The target is an AD domain-containing protein from the orb-weaver spiders (Araneidae), and this sequence may be just one domain of it. The site is a group of strands with their neighbouring loops and helices, and the binder is a 72-residue minibinder.

Target sequence: MDTNFDVTLKYVAHLLKYVQVSTHSEMIYEGWLKDIDPLSGNLLLVNFEDSDSKSEPVILVQGHDCESVEVLREDETMKNSIQYFFNKEGLERLKSSTKAVIEYKKRLLSWLEQNRLEIEESEDKIIVCNSVTIHPPYTIEDCISNNGRVLVMTKNLISSMPATSEEAADSD

Starting binder: SERRFRLQIPDELFEENALWKRILRFLRENFSSSEFSVETELIRQASSPDRRYVTVTFTLTPKALEEVLKIV

All structures and effects described here are computed, not measured. Each step makes one or two replacements in the current lead, the best design up to that point, and is compared with it. We begin from a binder with no reliably predicted placement on the target.

In the first step, Arg6→Lys with Val72→Ala appears detrimental to predicted binding. The pair swaps one positive side chain for another in the binder's first strand and trims its terminal residue. Neither design docks convincingly, so there are no contacts to explain the drop.

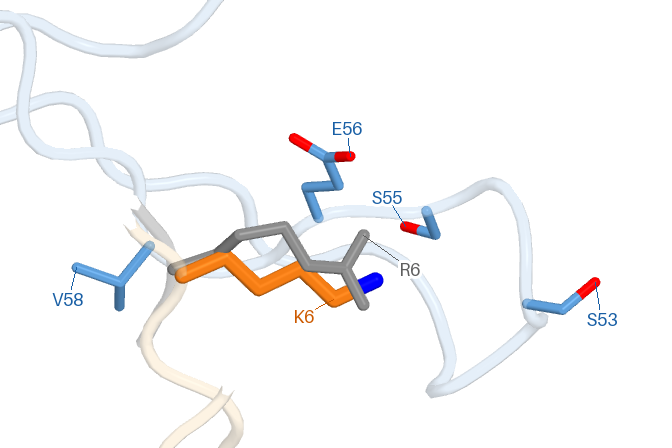
Arg6→Lys near target Ser53, Ser55, Glu56 and Val58, with the old binder laid onto the new pose, the old side chain gray, the new one orange and target residues blue. These views use one predicted model apiece and draw its polar contacts as dashes; the description keeps to bonds found in a majority of the models.

If Val72→Ile is applied alone, binding is expected to go down. Isoleucine adds one carbon to a branched, greasy side chain, but the placement stays uncertain and the cause is unclear. The starting design remains the lead.

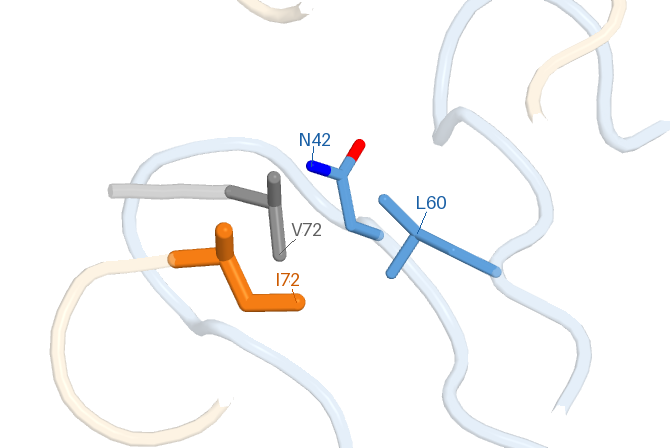
Val72→Ile with target Asn42 and Leu60.

Introduced together, Ser1→Val and Phe5→Ser are a predicted setback. The binder's first residue becomes hydrophobic while its first strand loses an aromatic ring. Again there is no dependable complex to interpret.

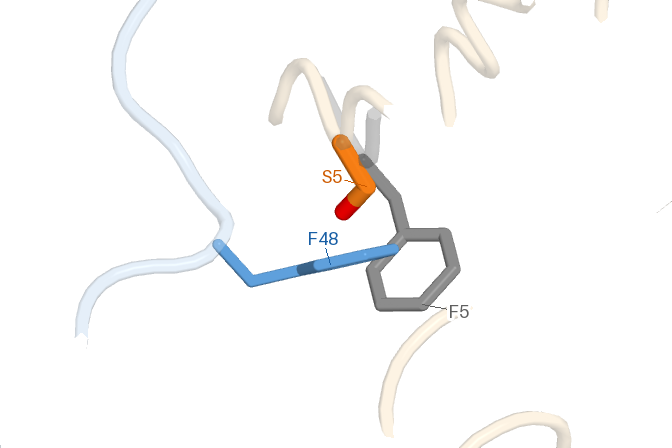
Phe5→Ser near target Phe48, with the old binder laid onto the new pose.

For Phe5→Leu with Glu66→Phe, the computed effect on binding is favorable. The binder now takes a definite position, with Leu5 against target Val58 and Phe66, in its third helix, against target Phe86. Leucine suits an aliphatic neighbour, and a ring plausibly suits Phe86 better than a carboxylate does, though the two contributions cannot be separated. This design becomes the current lead.

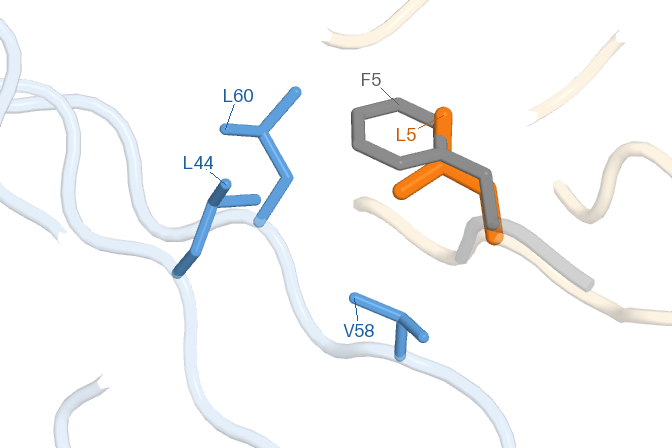
Phe5→Leu with target Leu44, Val58 and Leu60.

Ile9→Tyr appears highly detrimental to modelled binding. Binder Ile9, in the first strand, only grazes target Gln62, yet with tyrosine there the docking becomes unreliable. Perhaps the larger ring disturbs the strand or the binder's own packing; such a faint contact does not explain much.

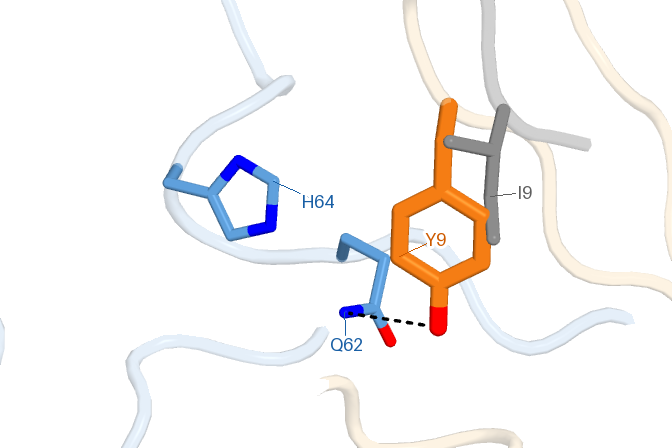
Ile9→Tyr with target Gln62 and His64.

If Leu5→Thr and Phe66→Asn are applied, predicted binding falls sharply. The binder residues that lie against target Val58 and Phe86 both become smaller and more polar, and the defined placement disappears. This fits a need for hydrophobic cover on at least one of those spots.

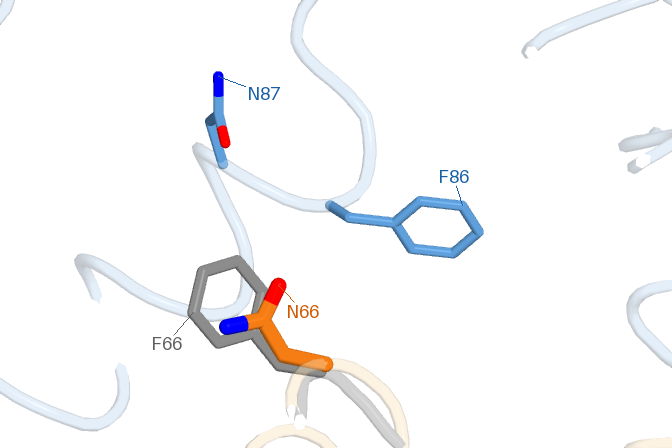
Phe66→Asn with target Phe86 and Asn87, the variant laid onto the earlier design's pose.

Introduced into the lead, Leu7→Glu with Ile23→Leu is a major predicted setback. Binder Leu7 rests on target Leu60, which Ile23 brushes from the second helix, and the variant has no trustworthy placement. A charge against that greasy residue is the likelier culprit, although it is not tested alone.

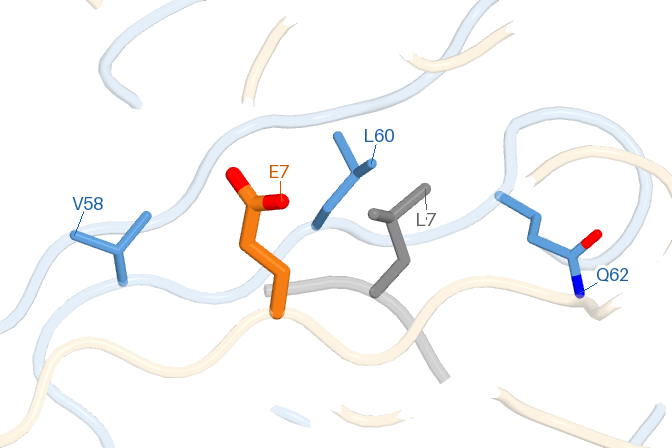
Leu7→Glu with target Val58, Leu60 and Gln62.

The computed effect of Arg3→His is strongly unfavorable. Arg3, early in the binder's first strand, has no consistent target partner in this lead, but the complex becomes uncertain without it. Its reach or charge may matter in a way the contacts do not show.

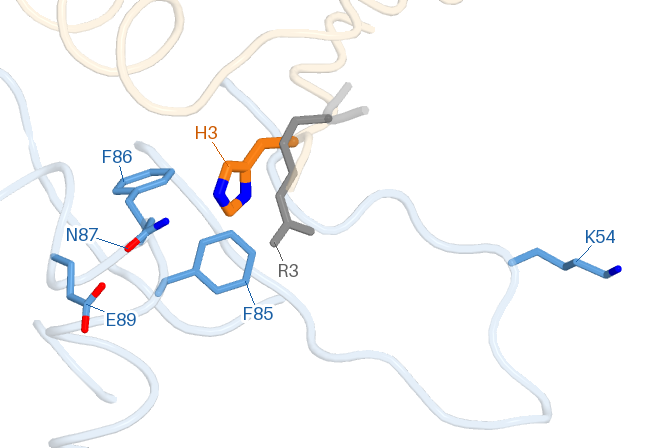
Arg3→His with target Lys54, Phe85, Phe86, Asn87 and Glu89.

Arg3→Glu with Arg4→Met appears very damaging to predicted binding. Binder Arg4 hydrogen bonds to the backbone of target Ser55, lies against Pro57 and pairs backbone to backbone with Val58. Methionine cannot stand in for arginine's polar tip, and position 3 reverses its charge. Either could account for the loss of a settled placement.

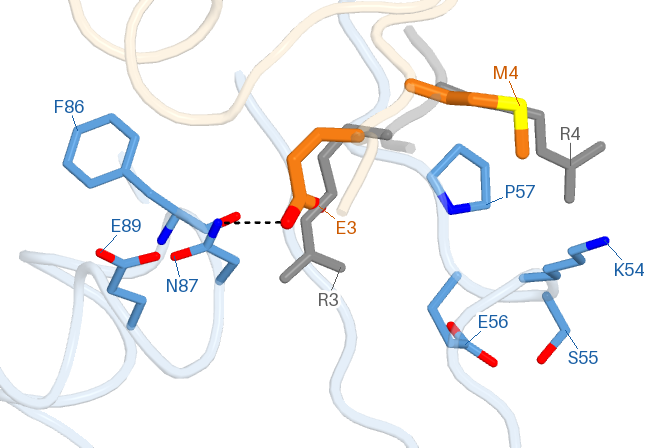
Arg4→Met and Arg3→Glu with target Lys54, Ser55, Glu56, Pro57, Phe86, Asn87 and Glu89.

If Arg4→Ile and Leu69→Arg are applied, binding is expected to drop steeply. Isoleucine has no side-chain donor for target Ser55, and arginine puts a charge where Leu69, in the binder's third helix, nestles against target Leu44 and Phe86. Both are plausible reasons why the variant no longer docks reliably. The lead still carries just Leu5 and Phe66 as changes.

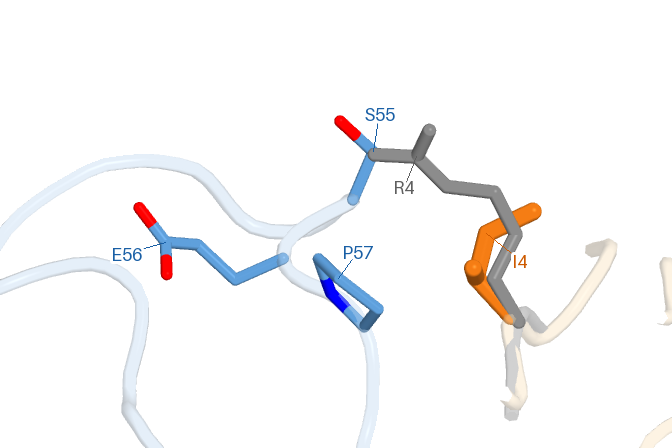
Arg4→Ile with target Ser55, Glu56 and Pro57, the variant laid onto the earlier design's pose.

Introduced together, Leu7→Met and Leu19→Met are a large improvement in predicted binding. Binder position 7 goes from touching target Leu60 to touching both Leu60 and Gln62. Position 19, in the second helix, keeps Leu60 and gives up Gln62, while binder Gln45 gains a contact with target Met27. Flexible, unbranched methionines may settle around Leu60 more comfortably, but neither can be credited alone. Both go into the new lead.

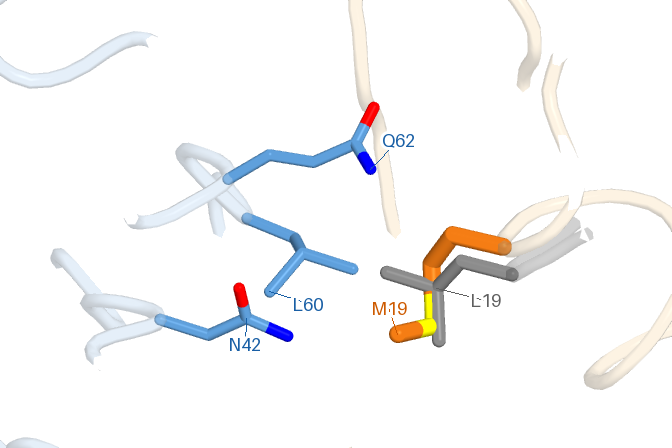
Leu19→Met with target Asn42, Leu60 and Gln62.

For Leu5→Phe with Gln8→Glu, the modelled effect is strongly unfavorable. Locally there is more contact: Phe5 reaches target Leu44 and Leu60 as well as Val58, and Glu8, in the same strand, keeps the Met27 contact and Tyr29 hydrogen bond while also leaning on Tyr29. Elsewhere, though, binder Met19 leaves target Leu60, Gln45 leaves Met27, and Tyr53 loses its hydrogen bond to the Ser25 backbone. The bulkier ring may be nudging the binder out of position, though Glu8 could share the blame.

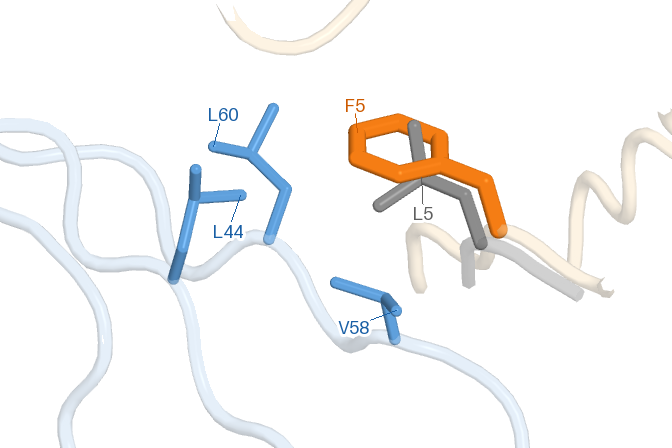
Leu5→Phe with target Leu44, Val58 and Leu60.

Leu5→Glu with Ser48→Lys appears severely detrimental to predicted binding, and no stable placement remains. Ser48, in a binder loop, makes only glancing contact with target Glu26, where lysine would seem chemically reasonable. I would suspect the carboxylate replacing leucine against target Val58, though the pair leaves that unproven.

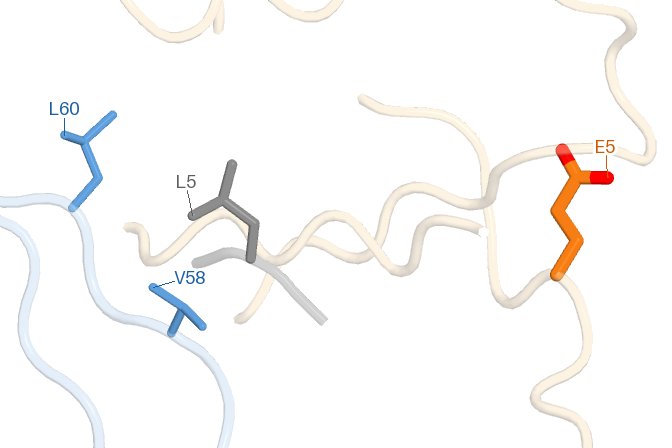
Leu5→Glu with target Val58 and Leu60, the variant laid onto the earlier design's pose.

If Arg3→Phe is applied, expected binding goes down a long way. In this lead, binder Arg3 forms a salt bridge with target Glu89. Phenylalanine trades that for packing on target Phe85 and Phe86, and binder Leu65 and Phe66 pick up contacts with Phe86. Meanwhile binder Arg6 loses its packing on target Pro57 and Ile59, and Met19 loses Leu60. The new aromatic cluster apparently does not repay what is given up.

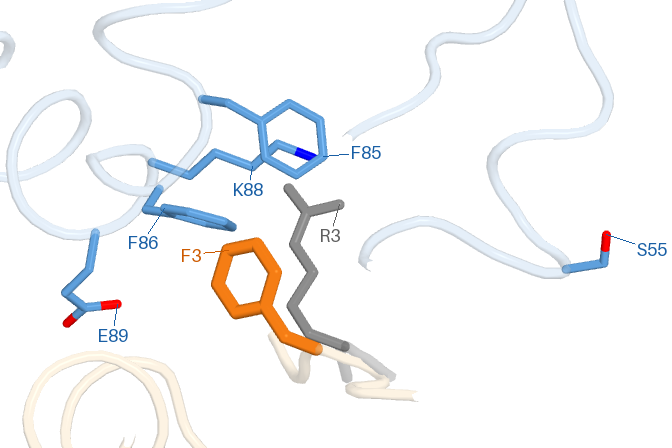
Arg3→Phe with target Ser55, Phe85, Phe86, Lys88 and Glu89.

Introduced on its own, Gln8→Asp is an improvement for predicted binding. Like glutamine, the aspartate touches target Met27 and hydrogen bonds to Tyr29. Binder Arg51 and Tyr53 gain packing on target Ser25, while Arg6 loses Ile59. A shorter, charged acceptor may hold Tyr29 well and let that end of the binder sit closer. This replacement is kept.

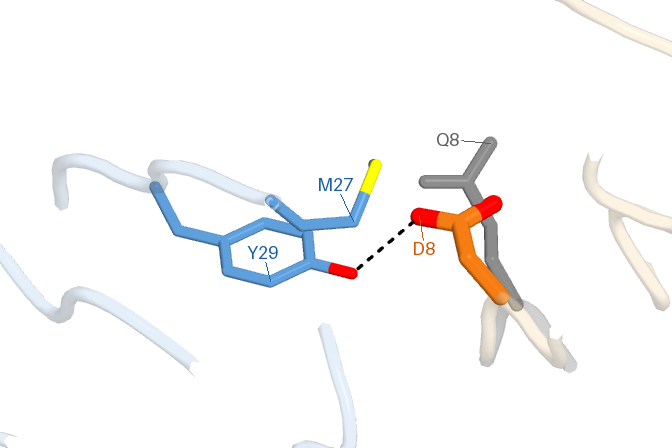
Gln8→Asp with target Met27 and Tyr29.

That makes the best design overall the one carrying Phe5→Leu, Leu7→Met, Gln8→Asp, Leu19→Met and Glu66→Phe. It is predicted to bind far better than the start, with a confidently modelled interface.

Final binder: SERRLRMDIPDELFEENAMWKRILRFLRENFSSSEFSVETELIRQASSPDRRYVTVTFTLTPKALFEVLKIV

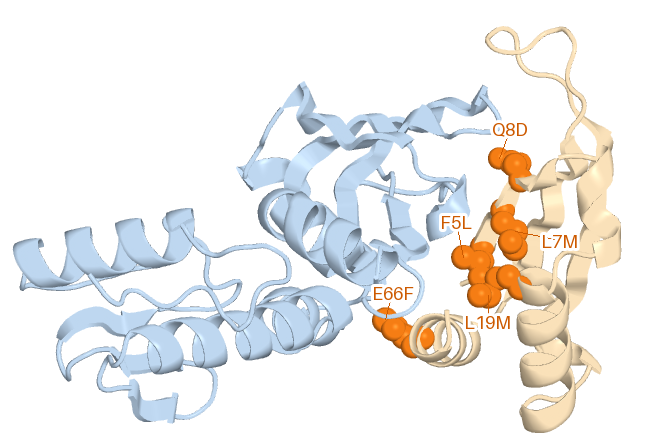
The whole final complex, with the target pale blue, the binder pale orange and side chains that differ from the start as orange spheres.

For this target, the predictions favor a binder strand that pairs with the target's strand, here through backbone hydrogen bonds from Arg4 to target Val58 and from Arg6 to Val58 and Leu60. Beside it they favor moderately sized hydrophobic side chains: Leu5 on target Val58, and Met7 and Met19 on Leu60. Binder Phe66 and Leu69 cover target Phe86, with Leu69 and Val72 also meeting Leu44.

At the edges, the favored arrangement has binder Asp8 hydrogen bonding to target Tyr29, Asn17 to Gln62, and Arg51 and Tyr53 to the Ser25 backbone. Arginine is preferred at position 4, where it reaches the Ser55 backbone, and at position 3, where it finally rests on target Phe85 and outperforms every alternative tried.

The predictions argue against tyrosine at binder position 9 and, less directly because those replacements come in pairs, against polar or charged residues at 5, 7, 66 and 69. They also caution against aromatic rings at 3 or 5, since the designs carrying them gain local packing but lose contacts elsewhere.